# Nanobody edits against a DUF5615 domain-containing protein

Target, a DUF5615 domain-containing protein from Phycisphaerae: MKVLLDENLPHDLRRLIVGRDCFTVAYMKWNGLTNGKLLATAADAGFDVMLTLDAGIEFQHDVRQLPLSVMIVRARTSDMDDLAPLVPAILQHLAKLEPRSVVKVS

Starting nanobody, numbered sequentially: QVQLQESGGGLVQPGGSLRLSCAASGDVSSIYFVGWYRQSPGKQRELVATILKGGATYHVYSVKGRFTISRENAKNAWYLQMNSLKPEDTGVYYCHAITSSGGQSWGQGTQVTVSS

Folding the sequences together gives this model.
């Protein structure tokens, strides 16, 4: 499973996404792409899911036509102190991830 | 079912050290996430540190470099080594475990008091 971390997630979160191939948007050099372009580009590169803090992505696209899955992480802030408590739920949902679905984790 | 028991709390002077222990019993092999939380007077329970089954750890910013979470597989036990303790570290410390099925267990807590 290939996991993409959107720009609004800290790079250090990658260390806690254990057992998966996890990359950031910055590492892929995809900074500044619109959500639609980013999702299409990530799907073409073989990513299975993008993690993001951007809850608006669910309303910006037809979810029945998503090119890959999106996990919306509902953290209070982008600080690792607020994200680390959510990692167990993130990993559990990744283990049962359905293709091209939207998953919300809080 | 997983049962957790904390120990090792107490009264210590600023700059001192304590080692908290969390012993697990029951379906221990299913535990994949263990965390230490604390509840300071007048505040909500907050994460302090966590360790995943594969050994990855996270320590919150306020304790990074002073506290170390660890695991001893042979004893089904987790530890929080607390060094350079400050009065703001005072609180009740809870061990928290999450199983592969999503079940959660909490210990009853151990009091840590840092005072002159």
């Amino acid at each position: 499973m290939k996991v993409l971390l959107d720009e609004n997630l800290p790079h250090d979160l990658r260390r806690l996404i254990v057992g998966r191939d996890c990359f950031t948007v910055a590492y892929m050099k995809w900074n500044g792409l619109t959500n639609g372009k980013l999702l299409a580009t990530a799907a073409d590169a073989g990513f299975d899911v993008m993690l993001t803090l951007d809850a608006g992505i669910e309303f910006q696209h037809d979810v029945r036509q998503l090119p890959l899955s999106v996990m919306i992480v509902r953290a209070r802030t982008s600080d690792m102190d607020d994200l680390a408590p959510l990692v167990p739920a993130i990993l559990q949902h990744l283990a049962k991830l359905e293709p091209r679905s939207v998953v919300k984790v809080s | 079912q997983v049962q957790l028991q904390e120990s090792g709390g107490g009264l210590v002077q600023p700059g001192g050290s304590l080692r908290l222990s969390c012993a697990a019993s029951g379906d221990v092999s299913s535990i994949y996430f263990v965390g230490w939380y604390r509840q300071s007077p007048g505040k909500q329970r907050e994460l302090v540190a966590t360790i995943l089954k594969g050994g990855a750890t996270y320590h919150v910013y306020s304790v990074k470099g002073r506290f170390t979470i660890s695991r001893e597989n042979a004893k089904n036990a987790w530890y929080l080594q607390m060094n350079s303790l400050k009065p703001e570290d005072t609180g009740v410390y809870y061990c928290h475990a999450i199983t592969s099925s999503g079940g959660q267990s909490w210990g009853q807590g151990t009091q840590v008091t840092v005072s002159s």

Every structure and binding outcome here is a prediction from modelling, not a measurement.

## Tyr58Arg

What is the predicted binding consequence of Tyr58Arg? Greatly reduced binding, so the starting design remains the baseline.

In the binder's CDR2, Tyr58 rests against the target's Leu16, Met80, Asp81 and Ala84 and hydrogen-bonds twice with Asp81. With arginine, no reliable pose emerges. A flexible, charged chain probably cannot replace a ring on this largely nonpolar patch, even with an aspartate nearby.

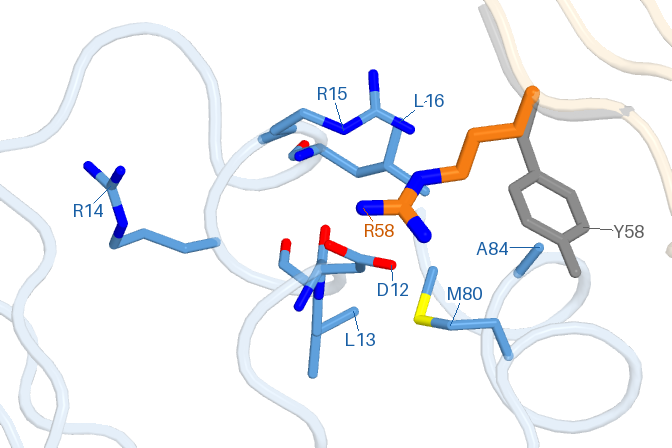
Tyr58Arg overlaid on the earlier pose, with the old side chain gray, the new one orange and target residues, including Leu16, Met80 and Ala84, blue. The close-ups each come from a single predicted structure, whose polar contacts are dashed; the text counts only contacts that most of the models share.

## Phe33Tyr

Plainly put, is Phe33Tyr predicted to help or harm binding? It helps, and this variant becomes the baseline.

Either ring at this CDR1 position lies against the target's Pro88. The added hydroxyl makes no identified hydrogen bond, so the contacts leave the gain unexplained.

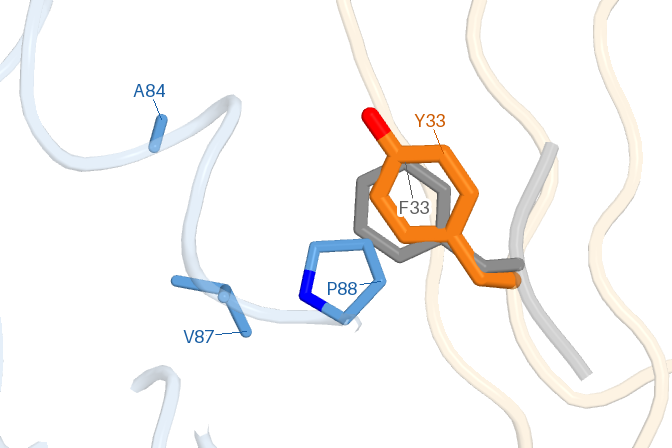
Phe33Tyr beside the target's Ala84, Val87 and Pro88.

## Gln104Ser

Should Gln104Ser be avoided? No, it boosts predicted binding and joins Tyr33 in the baseline.

Gln104, in CDR3, has no consistent target contact, and serine only grazes the target's Gln92. Elsewhere, the binder's Tyr32, Tyr33 and Ala56 gain contact with the target's Gly19, Leu91 and Arg15, respectively. The smaller side chain may let the binder settle more snugly.

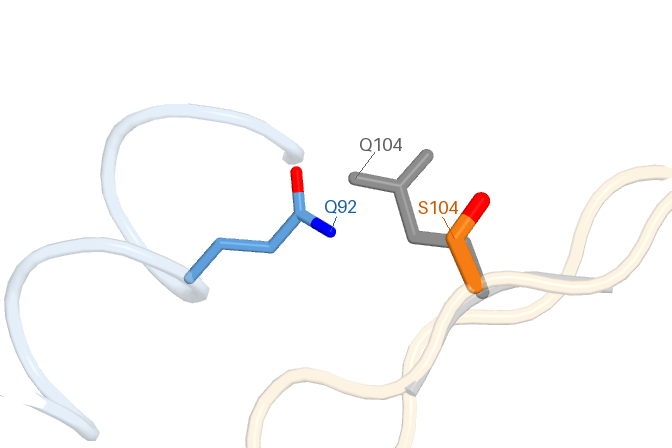
Gln104Ser near the target's Gln92, with the old binder overlaid on the new pose.

## Ser104Arg

Which way does Ser104Arg move predicted binding? Downward, so Ser104 stays.

Arginine turns serine's glancing contact with the target's Gln92 into a hydrogen bond. However, the binder's Tyr32 leaves the target's Val18 and Gly19 for Leu91, and Tyr33 loses the target's Val87. The new bond apparently does not repay the disturbance to CDR1.

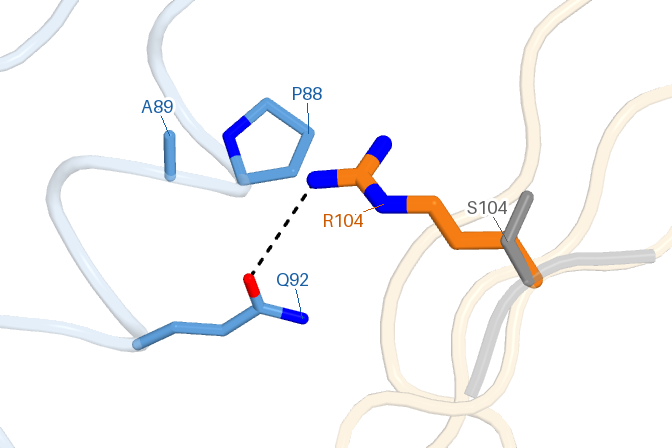
Ser104Arg near the target's Pro88, Ala89 and Gln92, with the old binder overlaid on the new pose.

## Ile98Trp

Does Ile98Trp help or hurt in the model? It hurts badly, and the baseline holds.

Like isoleucine, tryptophan at this CDR3 position touches the target's Pro88 and Gln92, but the binder shifts. Its Tyr32 trades the target's Val18 and Gly19 for Pro88 and Leu91, while Tyr33 loses Val87. The large indole probably cannot fit without displacing the binder.

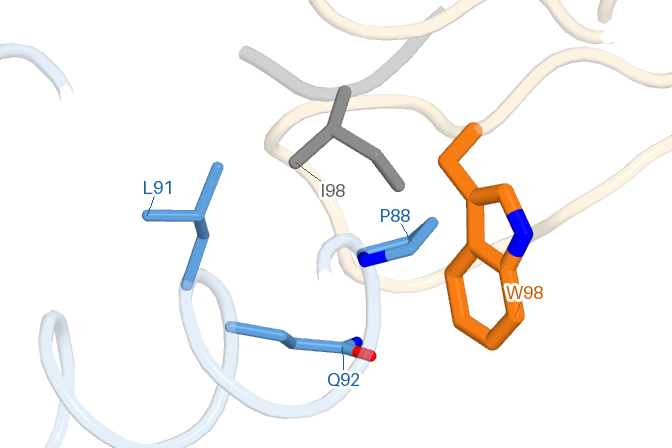
Ile98Trp beside the target's Pro88, Leu91 and Gln92.

## Tyr58Phe

How does Tyr58Phe compare with the baseline? It probably matches it in predicted binding, and is not adopted.

Phenylalanine keeps the packing against the target's Leu16, Met80, Asp81 and Ala84 but loses both hydrogen bonds to Asp81. This suggests that the ring supplies most of the position's value.

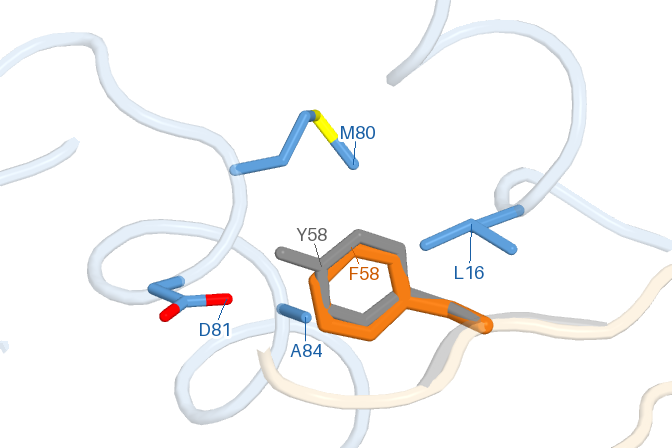
Tyr58Phe against the target's Leu16, Met80, Asp81 and Ala84.

## Tyr33Ala

What does Tyr33Ala mean for predicted binding? A large reduction, so Tyr33 is kept.

The baseline's tyrosine spans Val87, Pro88 and Leu91 on a target helix. With alanine, the model finds no dependable binding arrangement, presumably because a methyl group covers too little of this hydrophobic surface.

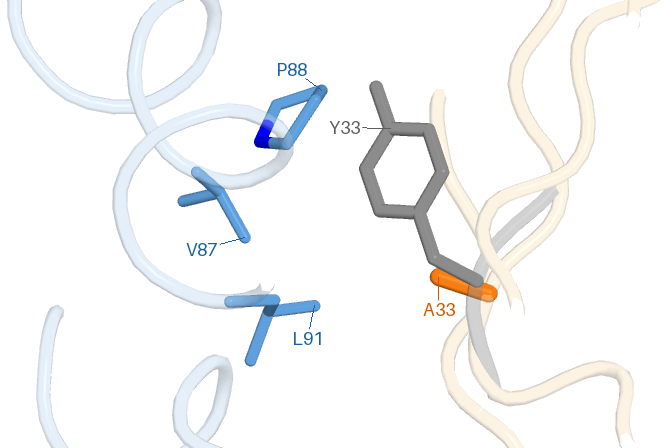
Tyr33Ala overlaid on the earlier pose, near the target's Val87, Pro88 and Leu91.

## Leu52Phe

Is Leu52Phe expected to help or harm binding? It harms it greatly and is discarded.

Leu52, in CDR2, nestles against the target's Leu16 and Val18. Phenylalanine also reaches Val87 and Leu91, but the pose moves: the binder's Tyr32 leaves Val18 and Gly19 for Leu91, and Tyr33 loses Val87. The larger ring seems to gain contacts at its neighbours' expense.

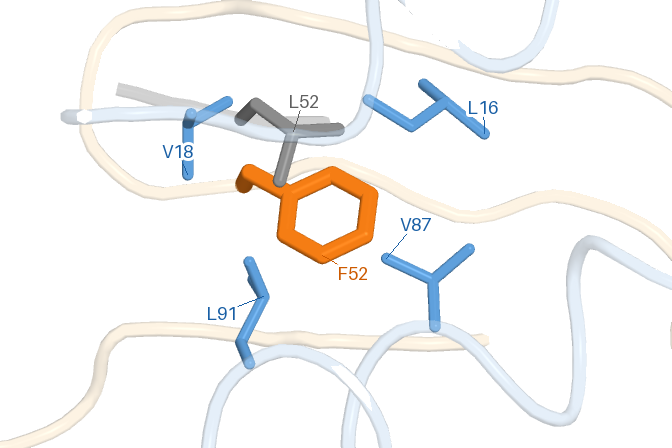
Leu52Phe among the target's Leu16, Val18, Val87 and Leu91.

## His59Leu

Should His59Leu be avoided? Not necessarily; it is predicted to be neutral, and the baseline keeps His59.

Both side chains at this CDR2 position merely brush the target's Asp81. Swapping a polar ring for a hydrophobic chain probably matters little with so little contact.

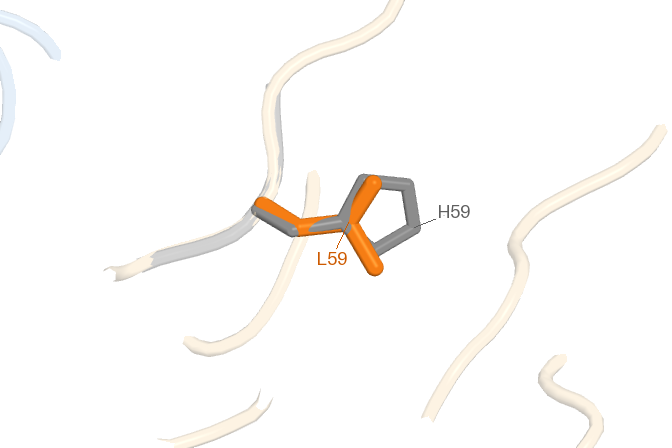
His59Leu, with no target residue close enough to be drawn.

## Tyr33Phe

In which direction does Tyr33Phe take predicted binding? Sharply downward, so the reversal is not kept.

Phenylalanine retains the target's Pro88 but loses Val87 and Leu91. The binder's Tyr32 gives up the target's Gly19 and gains Leu91, while the binder's Ala56 and His96 lose Arg15 and Pro88, respectively. The hydroxyl may help seat the ring, although no hydrogen bond explains how.

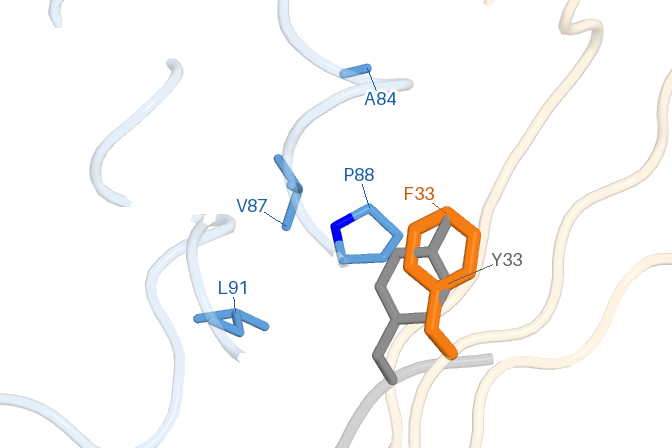
Tyr33Phe beside the target's Ala84, Val87, Pro88 and Leu91.

## Ile98Val

Does Ile98Val help or hurt predicted binding? It hurts, so Ile98 stays.

One carbon shorter, valine keeps the target's Pro88 but misses Gln92, and the pose shifts. The binder's Tyr32 leaves Val18 and Gly19 to touch Leu91 and hydrogen-bond with the Pro88 backbone. Val87 meets the binder's Leu52 instead of Tyr33. Together with the tryptophan variant, this suggests that position 98 needs a close fit.

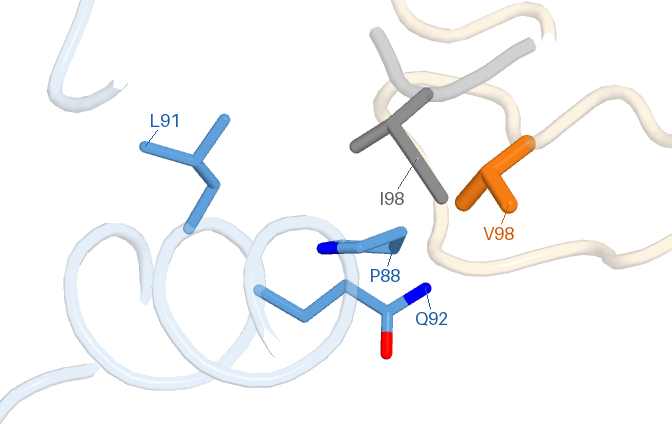
Ile98Val beside the target's Pro88, Leu91 and Gln92.

## Tyr33Leu

How does Tyr33Leu measure up against the baseline? It is predicted to underperform by a wide margin, and is dropped.

Tyrosine covers the target's Val87, Pro88 and Leu91, whereas leucine yields no trustworthy pose. Hydrophobicity alone seems insufficient: the site probably needs tyrosine's flat shape and full reach.

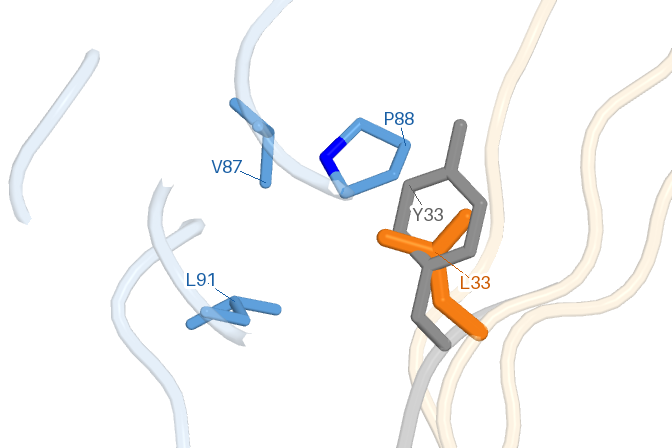
Tyr33Leu near the target's Val87, Pro88 and Leu91.

## Ile98Met

What is the expected effect of Ile98Met on binding? A steep reduction, leaving the baseline unchanged.

Methionine keeps isoleucine's contact with the target's Pro88 but not with Gln92. Again the binder's Tyr32 exchanges Val18 and Gly19 for Pro88 and Leu91, and Tyr33 loses Val87. Methionine is similar in size but unbranched and flexible, so shape probably matters here as well as volume.

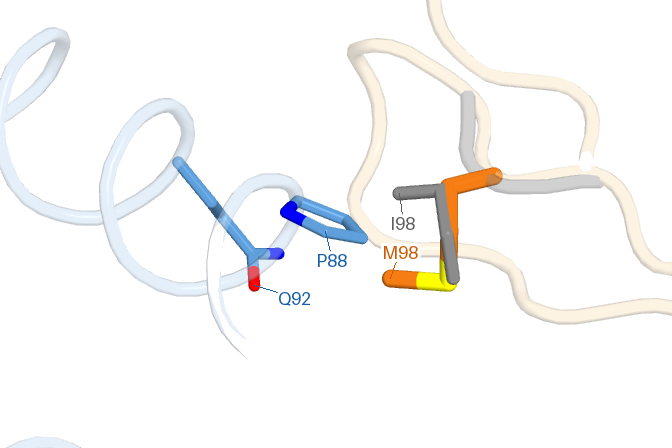
Ile98Met near the target's Pro88 and Gln92, with the old binder overlaid on the new pose.

## Gly102Leu

Put simply, does Gly102Leu help or harm predicted binding? It harms it severely, so Gly102 remains.

This CDR3 glycine hydrogen-bonds through its backbone to the target's Gln92. Leucine keeps that bond and adds packing on Gln92, yet the binder's Tyr33 loses the target's Leu91, and Tyr32 moves there from Val18 and Gly19. The added bulk, or the loss of glycine's flexibility, may unsettle the wider fit.

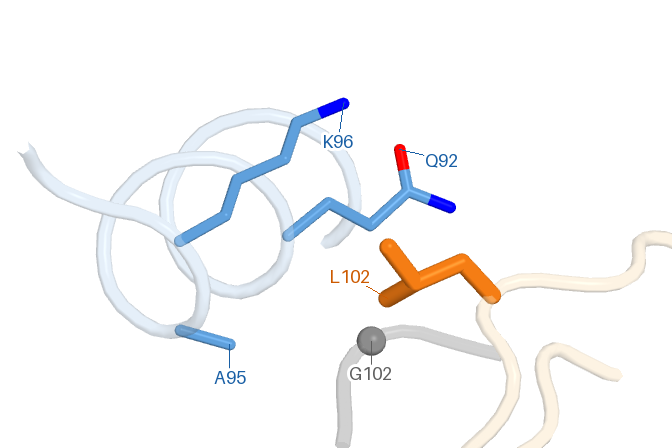
Gly102Leu near the target's Gln92, Ala95 and Lys96.

## Tyr32Glu

Should Tyr32Glu be avoided? No, predicted binding improves, and Glu32 joins Tyr33 and Ser104 in the baseline.

Tyr32, in CDR1, lies against Val18 and Gly19 in a target loop. Glutamate gives up Gly19, keeps Val18 and forms a salt bridge with the target's Arg20. That charge pairing is the likely source of the gain.

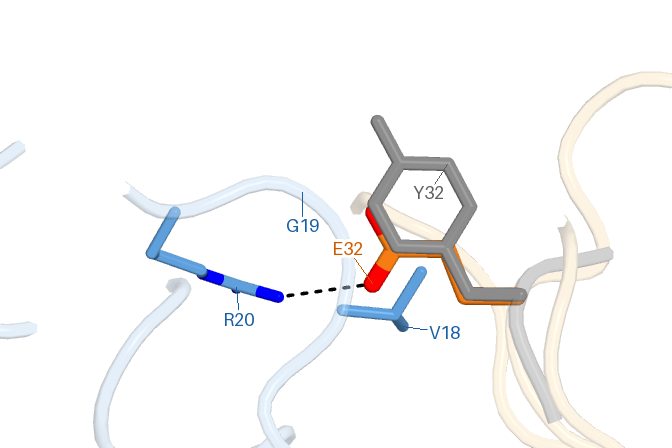
Tyr32Glu beside the target's Val18, Gly19 and Arg20.

## Tyr58Lys

Which way does predicted binding go with Tyr58Lys? Far downward, so the baseline retains Tyr58.

Tyrosine packs against the target's Leu16, Met80, Asp81 and Ala84, but lysine, like arginine, gives no credible pose. Since phenylalanine is tolerated, the likely problem is replacing an aromatic surface with a charged chain, rather than losing the hydrogen bonds to Asp81.

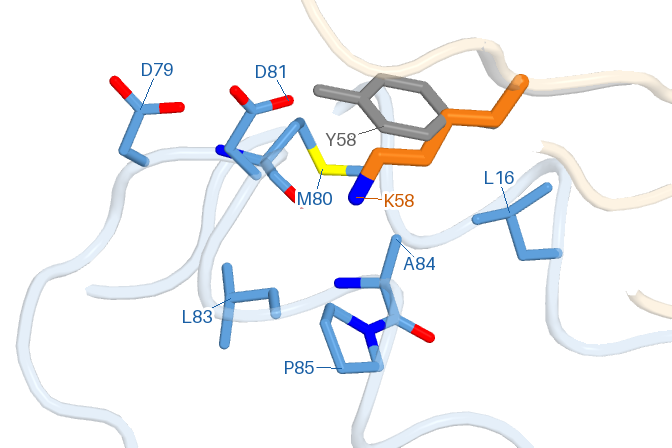
Tyr58Lys overlaid on the earlier pose, near target residues including Leu16, Met80, Asp81 and Ala84.

## Ser101Leu

Does Ser101Leu help or hurt in the model? Neither, and the baseline keeps Ser101.

Serine and leucine at this CDR3 position both just skim the target's Ala95 and Lys96. The extra hydrophobic surface apparently finds little to pack against.

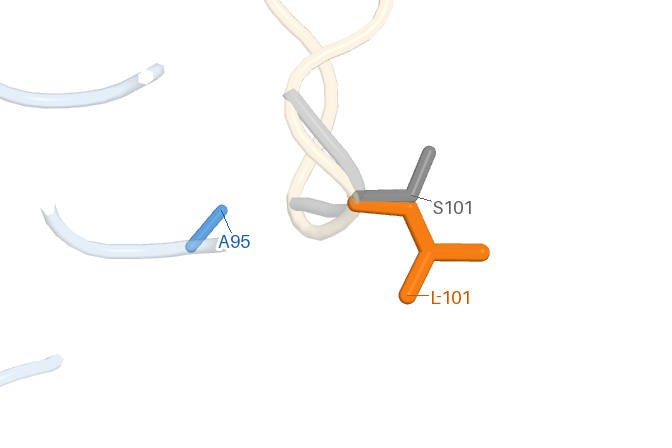
Ser101Leu near the target's Ala95.

## The resulting design

The best design carries Tyr32Glu + Phe33Tyr + Gln104Ser. It has a confidently modelled interface and is predicted to bind far better than the starting nanobody.

Final sequence: QVQLQESGGGLVQPGGSLRLSCAASGDVSSIEYVGWYRQSPGKQRELVATILKGGATYHVYSVKGRFTISRENAKNAWYLQMNSLKPEDTGVYYCHAITSSGGSSWGQGTQVTVSS

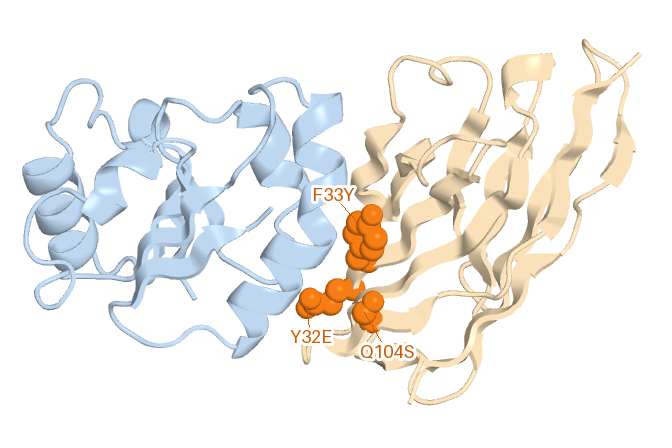
The whole final complex, with the target pale blue, the binder pale orange and the side chains that differ from the start as orange spheres.

## What this target wants from a binder

The predictions favor two aromatic anchors on the binder: tyrosine specifically at 33, across the target's Val87, Pro88 and Leu91, and tyrosine or phenylalanine at 58, on the patch formed by Leu16, Met80, Asp81 and Ala84. Beside them, Leu52 suits the target's Leu16 and Val18, Ile98 fits its Pro88 and Gln92, and an acidic Glu32 pairs with its Arg20.

Near the target's Gln92, the predictions favor small residues, Gly102 and Ser104. Binder positions 59 and 101 tolerate leucine without benefit. The binder's Leu47, Ala56, Val60, Tyr61 and His96 also touch the target, but their preferences are untested.

The predictions argue against positive charge at 58, anything smaller than tyrosine at 33, reshaping Ile98, and added bulk at 52, 102 or 104. Several variants gain a local contact yet fare worse as CDR1 loses its established ones, so each edit is best judged across the whole interface.